Q: The target is a DUF5615 domain-containing protein from Alphaproteobacteria: MTATRLRLSLVLDEGVPVSVGKAFQEAGHEVHWFNDVFTKGAPDPLVATVAQLNEWVLIALDGDMKQLAKSAGIGHRSFSKLSLIKLSCDETVAAARVRVCMSLIEHEWHNGVTNGADRCLFLEIGNSWIRSNR

The starting antibody Fv, with heavy (HC) and light (LC) chains each numbered sequentially, is: VH: EVQLVQSGAEVKKPGESLKISCKGSGYFSRTDAFGWVRQMPGKGLEWMGIIWPLVSDTRYSPSFQGQVTISADKSITTAYLQWSSLKASDTAMYYCARVPKEFGGTFAYWGQGTLVTVSS VL: DIVMTQTPLSSPVTLGQPASISCRSSQSLVDSDGDTFLSWLQQRPGQPPRLLIYKVSNRASGVPDRFSGSGAGTDFTLKISRVEAEDVGVYYCMQSYKGYFTFGGGTKVEIK

Structure prediction before any mutation:
Amino acid sequence: MTATRLRLSLVLDEGVPVSVGKAFQEAGHEVHWFNDVFTKGAPDPLVATVAQLNEWVLIALDGDMKQLAKSAGIGHRSFSKLSLIKLSCDETVAAARVRVCMSLIEHEWHNGVTNGADRCLFLEIGNSWIRSNR
Amino acid sequence: EVQLVQSGAEVKKPGESLKISCKGSGYFSRTDAFGWVRQMPGKGLEWMGIIWPLVSDTRYSPSFQGQVTISADKSITTAYLQWSSLKASDTAMYYCARVPKEFGGTFAYWGQGTLVTVSS
Amino acid sequence: DIVMTQTPLSSPVTLGQPASISCRSSQSLVDSDGDTFLSWLQQRPGQPPRLLIYKVSNRASGVPDRFSGSGAGTDFTLKISRVEAEDVGVYYCMQSYKGYFTFGGGTKVEIK
């Protein structure tokens, strides 16, 4: 019996290019579009809460979302289980960067899931670099 | 059918506290928000603030920041608007509205209003 | 803050004639997806507001087709093609850009 790679389920934060979502779909992953889940202007804590409750990987552009994922939030709300990919690259190249990094994203997800990690994925993708923040 | 039912009219004196409510019925998404709007007698509409009940996150208009408290119950079906110390200038009609993800995040459903009268 | 400016303040109209209400925002209400977050509300005498038009030109459920919205960028218009007695009231534009909200000052439509 062959093991298949684990599928990701992701939600895109507001302003993430549609092409990023399509890049994940092309790789066989499930994408939840911001406008299908949230109203325009939904606050970062709502987006993070819904993503964590559904065990979705959150794709975000905003550095405030990275700060929330590190449990620095007001009111002692914990996002220690939130999986996040922060896009720190130019929006015009974000889909290309995601495609180049897809094998690493899938590898980190697989390792996080199989090792029983609370947070399975915490990556930042720049124009020419990728960083794990586990 | 989506409906918003607000608590009844209030007659208060300056310095008293007050908490009014807005209860939604019918189908709403857990991620929908409640907005509060003031209308002073003979005046237009003024946005006061909004709450996302699932996370109790609030945003206030700058004119109302620190003047009122917006909250919601644990069941996420009721929103509240509260003053710790009413002023005569708080005399107005107060509306709640529901903000679903449809319609571009606008005030799609409105309560009947709660008249608050503050006089010595 | 996004300021919404409505004109005219009052629009007395003969029954069956058109009415036109303008709204201008202090900045663009267009997001990166091309959607524009401008709505129109109607408040009949003694009633709460009700949604008429959302995203510039979409009629809410139950709104007659004599109501139409148009505009782009920062300039928006609500038109009533043939005013009926039940259309008397105050009309507000509002913006809902990125989860912040502002109303225009209102336009009173009345029968002369």

A: Every structure and outcome here comes from comparing computed predictions, and none is measured.

Q: Does HC valine 55 to isoleucine sacrifice binding strength?

A: Yes, predicted strength drops. HC Val55, in CDR-H2, rests against the target's helical Leu46 and Thr49, and its backbone hydrogen-bonds to target Arg77. The isoleucine variant has no reliable pose, so crowding by the extra carbon is only a guess. Valine stays.

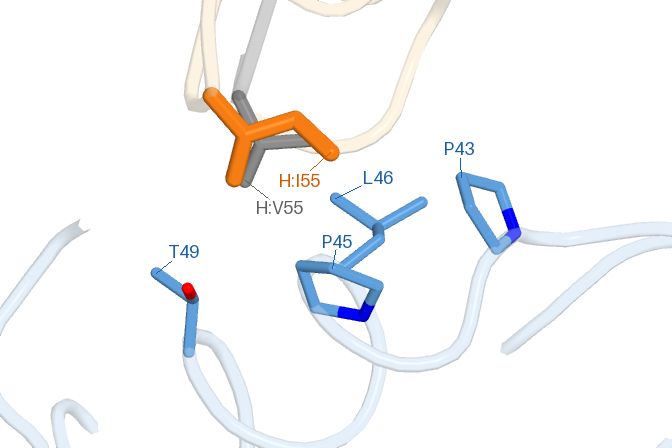
HC valine 55 to isoleucine, with the old side chain gray, the new one orange, and target residues including Leu46 and Thr49 blue. Only one of the repeated predictions is pictured each time, with dashes for its possible hydrogen bonds; the description keeps to bonds found in a majority of the models.

Q: Would I regret ordering HC arginine 59 to serine?

A: Probably; predicted binding gets worse. HC Arg59, also in CDR-H2, hydrogen-bonds to the backbone of Gly41 in a target loop. Serine is probably too short to reach it, though the variant's placement is uncertain. Arginine stays.

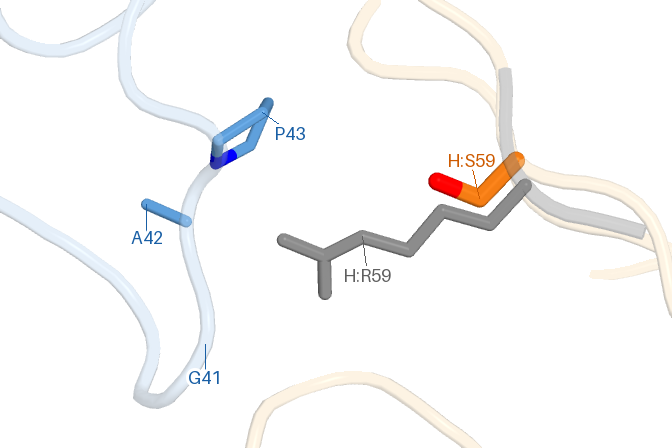
HC arginine 59 to serine, beside target Gly41, Ala42 and Pro43.

Q: How do HC threonine 31 to lysine and HC aspartate 57 to threonine together alter recognition?

A: Modelled recognition worsens, so neither is kept. HC Thr31, in CDR-H1, hydrogen-bonds to the target's Val37 backbone and touches its Phe38 and Leu46, while HC Asp57 lies against target Pro43. A long, charged lysine may suit that greasy patch poorly, but the new contacts are unclear and either mutation could be responsible.

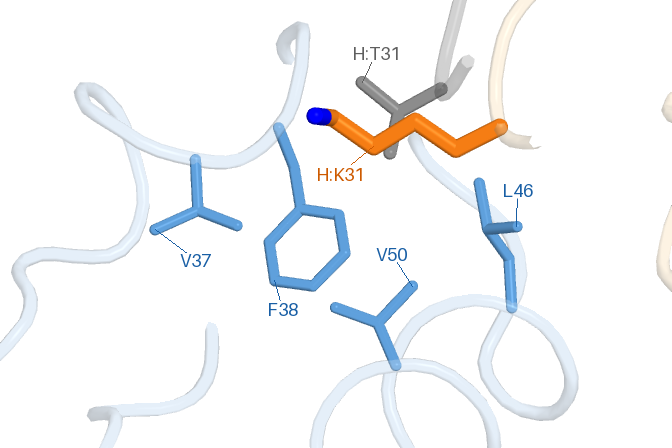
HC threonine 31 to lysine, with target Val37, Phe38, Leu46 and Val50.

Q: Is HC tryptophan 52 to tyrosine better, worse or the same as the best design so far?

A: Worse, by prediction. HC Trp52, in CDR-H2, covers target Pro43 and Leu46. Tyrosine yields no dependable pose; its smaller, more polar ring may cover these nonpolar residues less well. The starting design still leads.

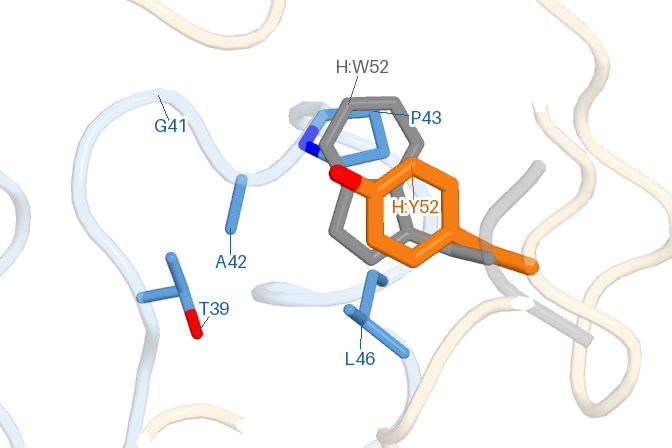
HC tryptophan 52 to tyrosine, near target Thr39, Pro43 and Leu46.

Q: With HC arginine 59 to tyrosine and HC proline 100 to glutamine, does the antibody bind less well?

A: Yes, it is expected to, and both are dropped. HC Arg59 supplies the bond to target Gly41, whereas HC Pro100, in CDR-H3, only grazes target Thr39. The variant cannot be placed with confidence. Losing that bond or loosening a loop stiffened by proline could each matter.

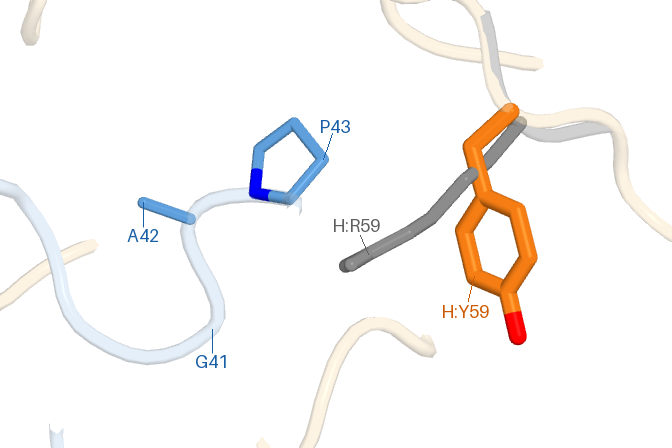
HC arginine 59 to tyrosine, overlaid on the earlier pose beside target Gly41, Ala42 and Pro43.

Q: Does HC lysine 101 to phenylalanine cost binding strength?

A: No, predicted strength improves greatly. HC Lys101, in CDR-H3, lies against target Asp36, Val37 and Thr39, where a helix gives way to a loop. Phenylalanine keeps those contacts and adds target Phe38, although HC Thr31 loses touch with target Leu46. A flat, nonpolar ring seems to fit this surface better than a flexible, charged chain. This becomes the best design so far.

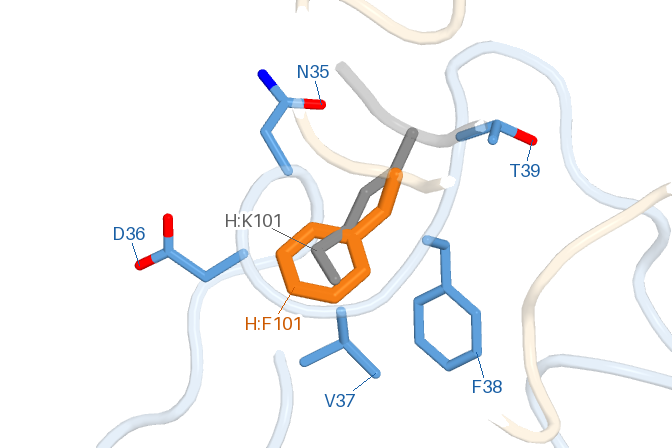
HC lysine 101 to phenylalanine, with target Asp36, Val37, Phe38 and Thr39.

Q: Is LC phenylalanine 37 to glutamate plus LC lysine 98 to asparagine something I'd regret ordering?

A: No, it improves predicted binding, and both carry forward. In the preceding design, LC Phe37 in CDR-L1 has no consistent target contact; glutamate there lies against the target's loop residue Lys40 and forms a salt bridge with it. LC Lys98, in CDR-L3, presses on that same lysine, whereas asparagine only brushes it and target Gly41.

LC Asp35 also gains a salt bridge to target Lys40, though the positive LC Lys55 now sits close to it. More negative surroundings plausibly suit the target lysine, but this round cannot divide the credit.

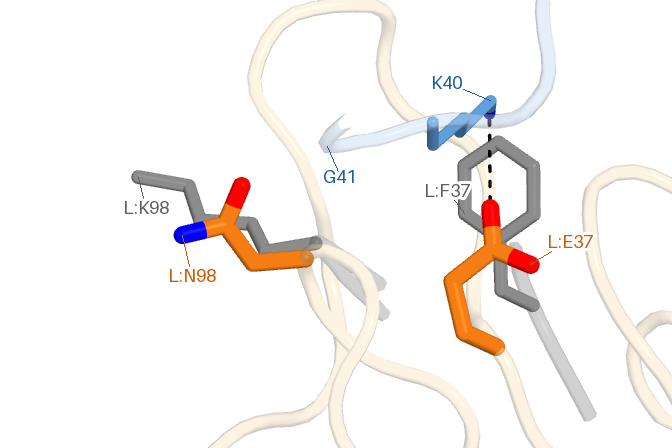
LC lysine 98 to asparagine and LC phenylalanine 37 to glutamate, around target Lys40 and Gly41.

Q: What does HC arginine 59 to tyrosine, on its own, do to recognition?

A: Predicted recognition worsens sharply, so arginine remains. No trustworthy pose emerges, and this time HC Pro100 is unchanged. With both small serine and bulky tyrosine faring worse, the likely requirement is arginine's long, flexible reach to the target's Gly41 backbone.

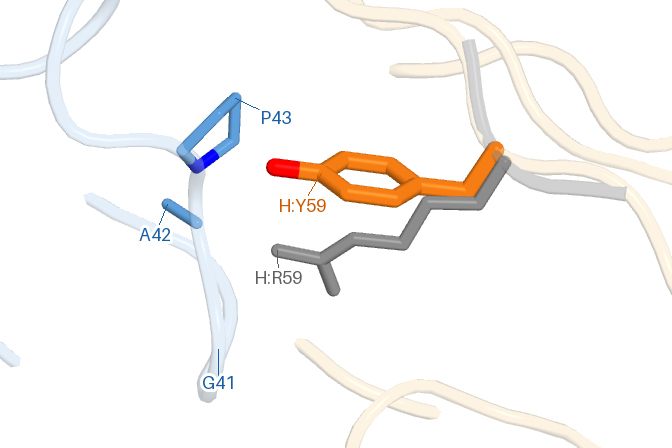
HC arginine 59 to tyrosine, superimposed on the earlier pose near target Gly41, Ala42 and Pro43.

Q: Is LC aspartate 31 to glutamate with LC valine 56 to alanine better, worse or the same for binding?

A: Better, as computed, and both are kept. LC Asp31, in CDR-L1, forms a salt bridge with target Lys40. Glutamate still touches that lysine but loses the bridge and approaches the negative target Glu14, so its own contacts do not explain the gain. LC position 56, in CDR-L2, has no steady contact either way.

Elsewhere, HC Gly104 gains a backbone-to-backbone hydrogen bond with target Lys40, HC Thr31 reaches target Val50, and LC Lys55 is no longer near the target lysine. The benefit may come from the interface settling differently.

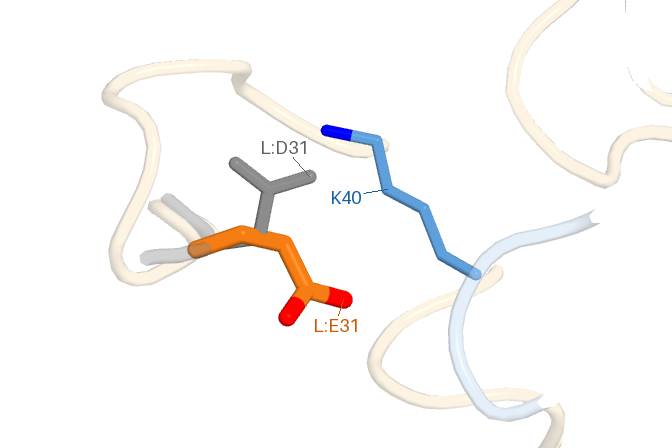
LC aspartate 31 to glutamate, beside target Lys40.

Q: Does HC tryptophan 52 to methionine with LC asparagine 98 to threonine bind less well than the best design so far?

A: Yes, far less well in the prediction, and neither is retained. By now HC Trp52 hydrogen-bonds to target Thr39 and covers target Ala42, Pro43 and Leu46, while LC Asn98 only skims target Glu14, Lys40 and Gly41. Methionine lacks both the broad ring and its hydrogen-bond donor, making it the likelier cause, but the mutations come together and the pose is unresolved.

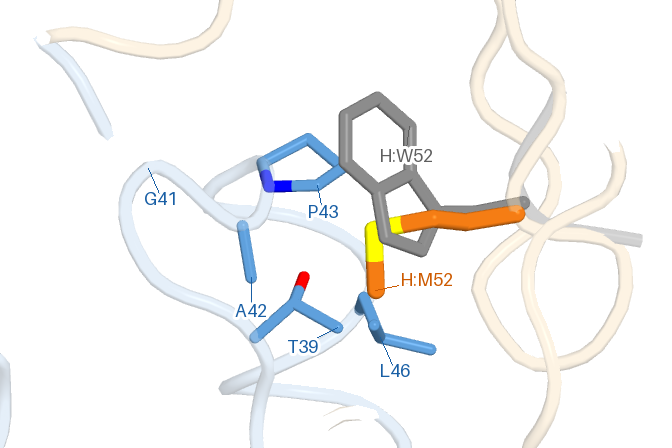
HC tryptophan 52 to methionine, overlaid on the earlier pose with target Thr39, Ala42, Pro43 and Leu46.

Q: Is strength sacrificed by HC serine 29 to phenylalanine plus LC glutamate 31 to aspartate?

A: Yes, predicted strength falls steeply, so both are set aside. HC position 29, in CDR-H1, makes no stable target contact before or after. LC Asp31 regains its salt bridge with target Lys40, but the HC Gly104 backbone bond and the contact between HC Thr31 and target Val50 disappear. Both arrived alongside LC Glu31, suggesting that the longer acid supports that arrangement, although an indirect effect of HC Phe29 remains possible.

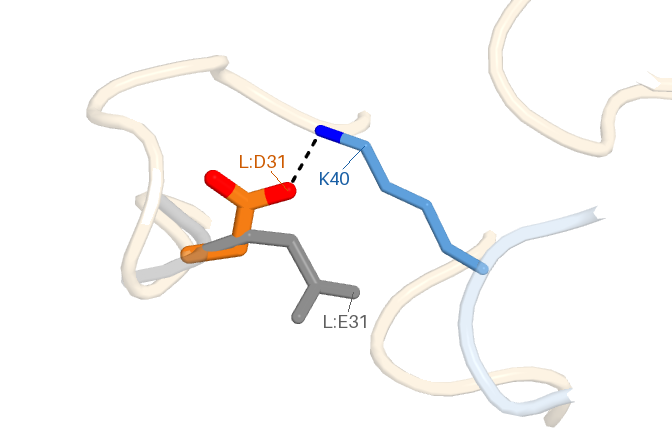
LC glutamate 31 to aspartate, next to target Lys40.

Q: Binding-wise, would I regret LC glutamate 37 to phenylalanine?

A: Probably; modelled binding gets much worse. Phenylalanine still touches target Lys40 but cannot pair with its charge. That lysine also loses its salt bridge with LC Asp33 and its backbone bond with HC Gly104. LC Glu31 trades packing against it for a salt bridge, and LC Tyr97 gains contact, apparently without compensating. This single mutation isolates the value of LC Glu37, which stays.

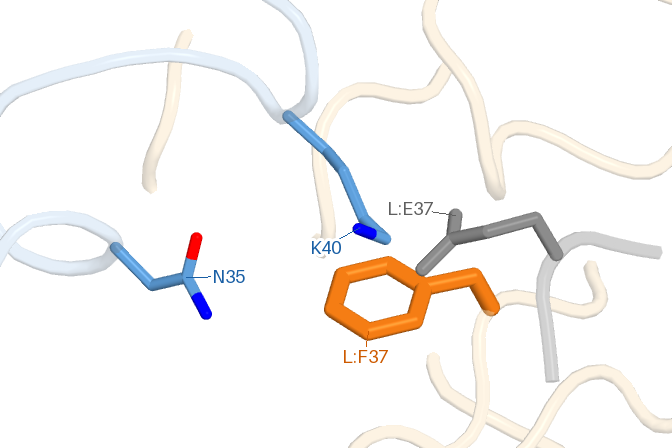
LC glutamate 37 to phenylalanine, with target Asn35 and Lys40.

Q: How does recognition respond to HC threonine 31 to asparagine with HC glycine 105 to alanine?

A: It is predicted to worsen, and neither carries forward. HC Asn31 keeps the bond to the target's Val37 backbone and the contact with its Val50, but no longer nestles against its Val37 and Phe38. In CDR-H3, HC Gly105 grazes target Thr39, while alanine grazes target Lys40.

The hydrogen bonds from HC Trp52 and HC Gly104 vanish too, as does LC Glu31's packing against target Lys40. Losing threonine's methyl group or glycine's flexibility could each disturb the fit.

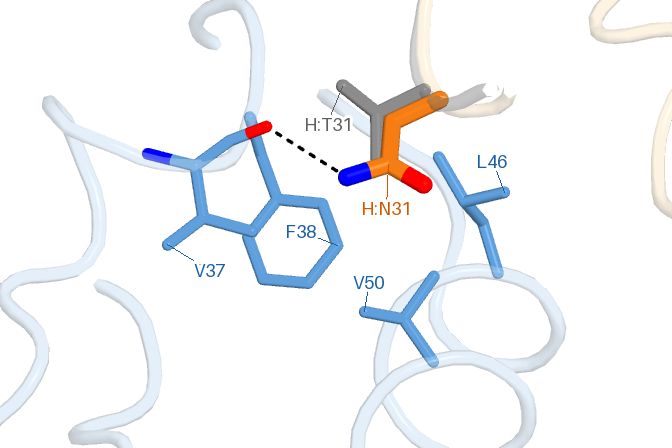
HC threonine 31 to asparagine, among target Val37, Phe38, Leu46 and Val50.

Q: Is HC tryptophan 52 to valine with HC phenylalanine 101 to tyrosine better, worse or the same?

A: Far worse, by prediction, so neither is adopted. Valine is probably too small to replace tryptophan across target Ala42, Pro43 and Leu46, and its side chain cannot hydrogen-bond to target Thr39. Tyrosine adds a hydroxyl to the ring that meets target Asp36 through Thr39. With paired mutations and no credible pose, its own effect is unknown.

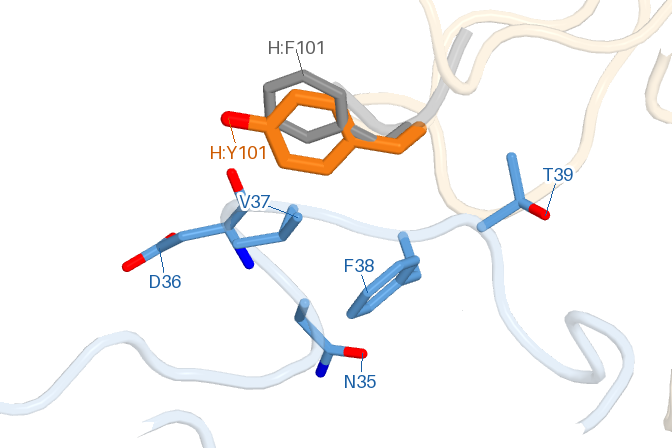
HC phenylalanine 101 to tyrosine, laid over the earlier pose beside target Asp36, Val37, Phe38 and Thr39.

Q: Which design ranks best overall?

A: The one from round nine, predicted to bind far better than the start, with a confidently modelled interface. It carries HC Phe101 with LC Glu31, Glu37, Ala56 and Asn98.

Its sequence is: VH: EVQLVQSGAEVKKPGESLKISCKGSGYFSRTDAFGWVRQMPGKGLEWMGIIWPLVSDTRYSPSFQGQVTISADKSITTAYLQWSSLKASDTAMYYCARVPFEFGGTFAYWGQGTLVTVSS VL: DIVMTQTPLSSPVTLGQPASISCRSSQSLVESDGDTELSWLQQRPGQPPRLLIYKASNRASGVPDRFSGSGAGTDFTLKISRVEAEDVGVYYCMQSYNGYFTFGGGTKVEIK

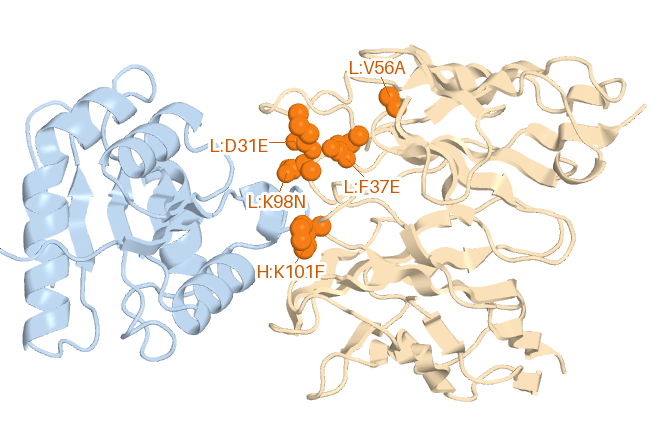
The whole final complex, with the target pale blue, the antibody pale orange, and side chains that differ from the start as orange spheres.

Q: What does this target want from a binder?

A: The predictions favor nonpolar cover from the heavy chain, with HC Phe101 against target Asp36 through Thr39, the broad HC Trp52 ring over target Ala42, Pro43 and Leu46, and HC Leu54 and the compact HC Val55 on the helix bearing Leu46. They also favor hydrogen bonds to the target's backbone, from HC Thr31 to its Val37, HC Arg59 to its Gly41, and HC Gly104 and LC Gly99 to its Lys40.

From the light chain, they favor acids around target Lys40. LC Glu37 has the clearest support, joined in salt bridges by LC Asp33 and Asp35. The longer LC Glu31 and neutral LC Asn98 are supported only by paired mutations.

They argue against shrinking HC Trp52, replacing HC Arg59, enlarging HC Val55 or putting a nonpolar ring at LC position 37 and, less certainly, against longer polar side chains at HC position 31.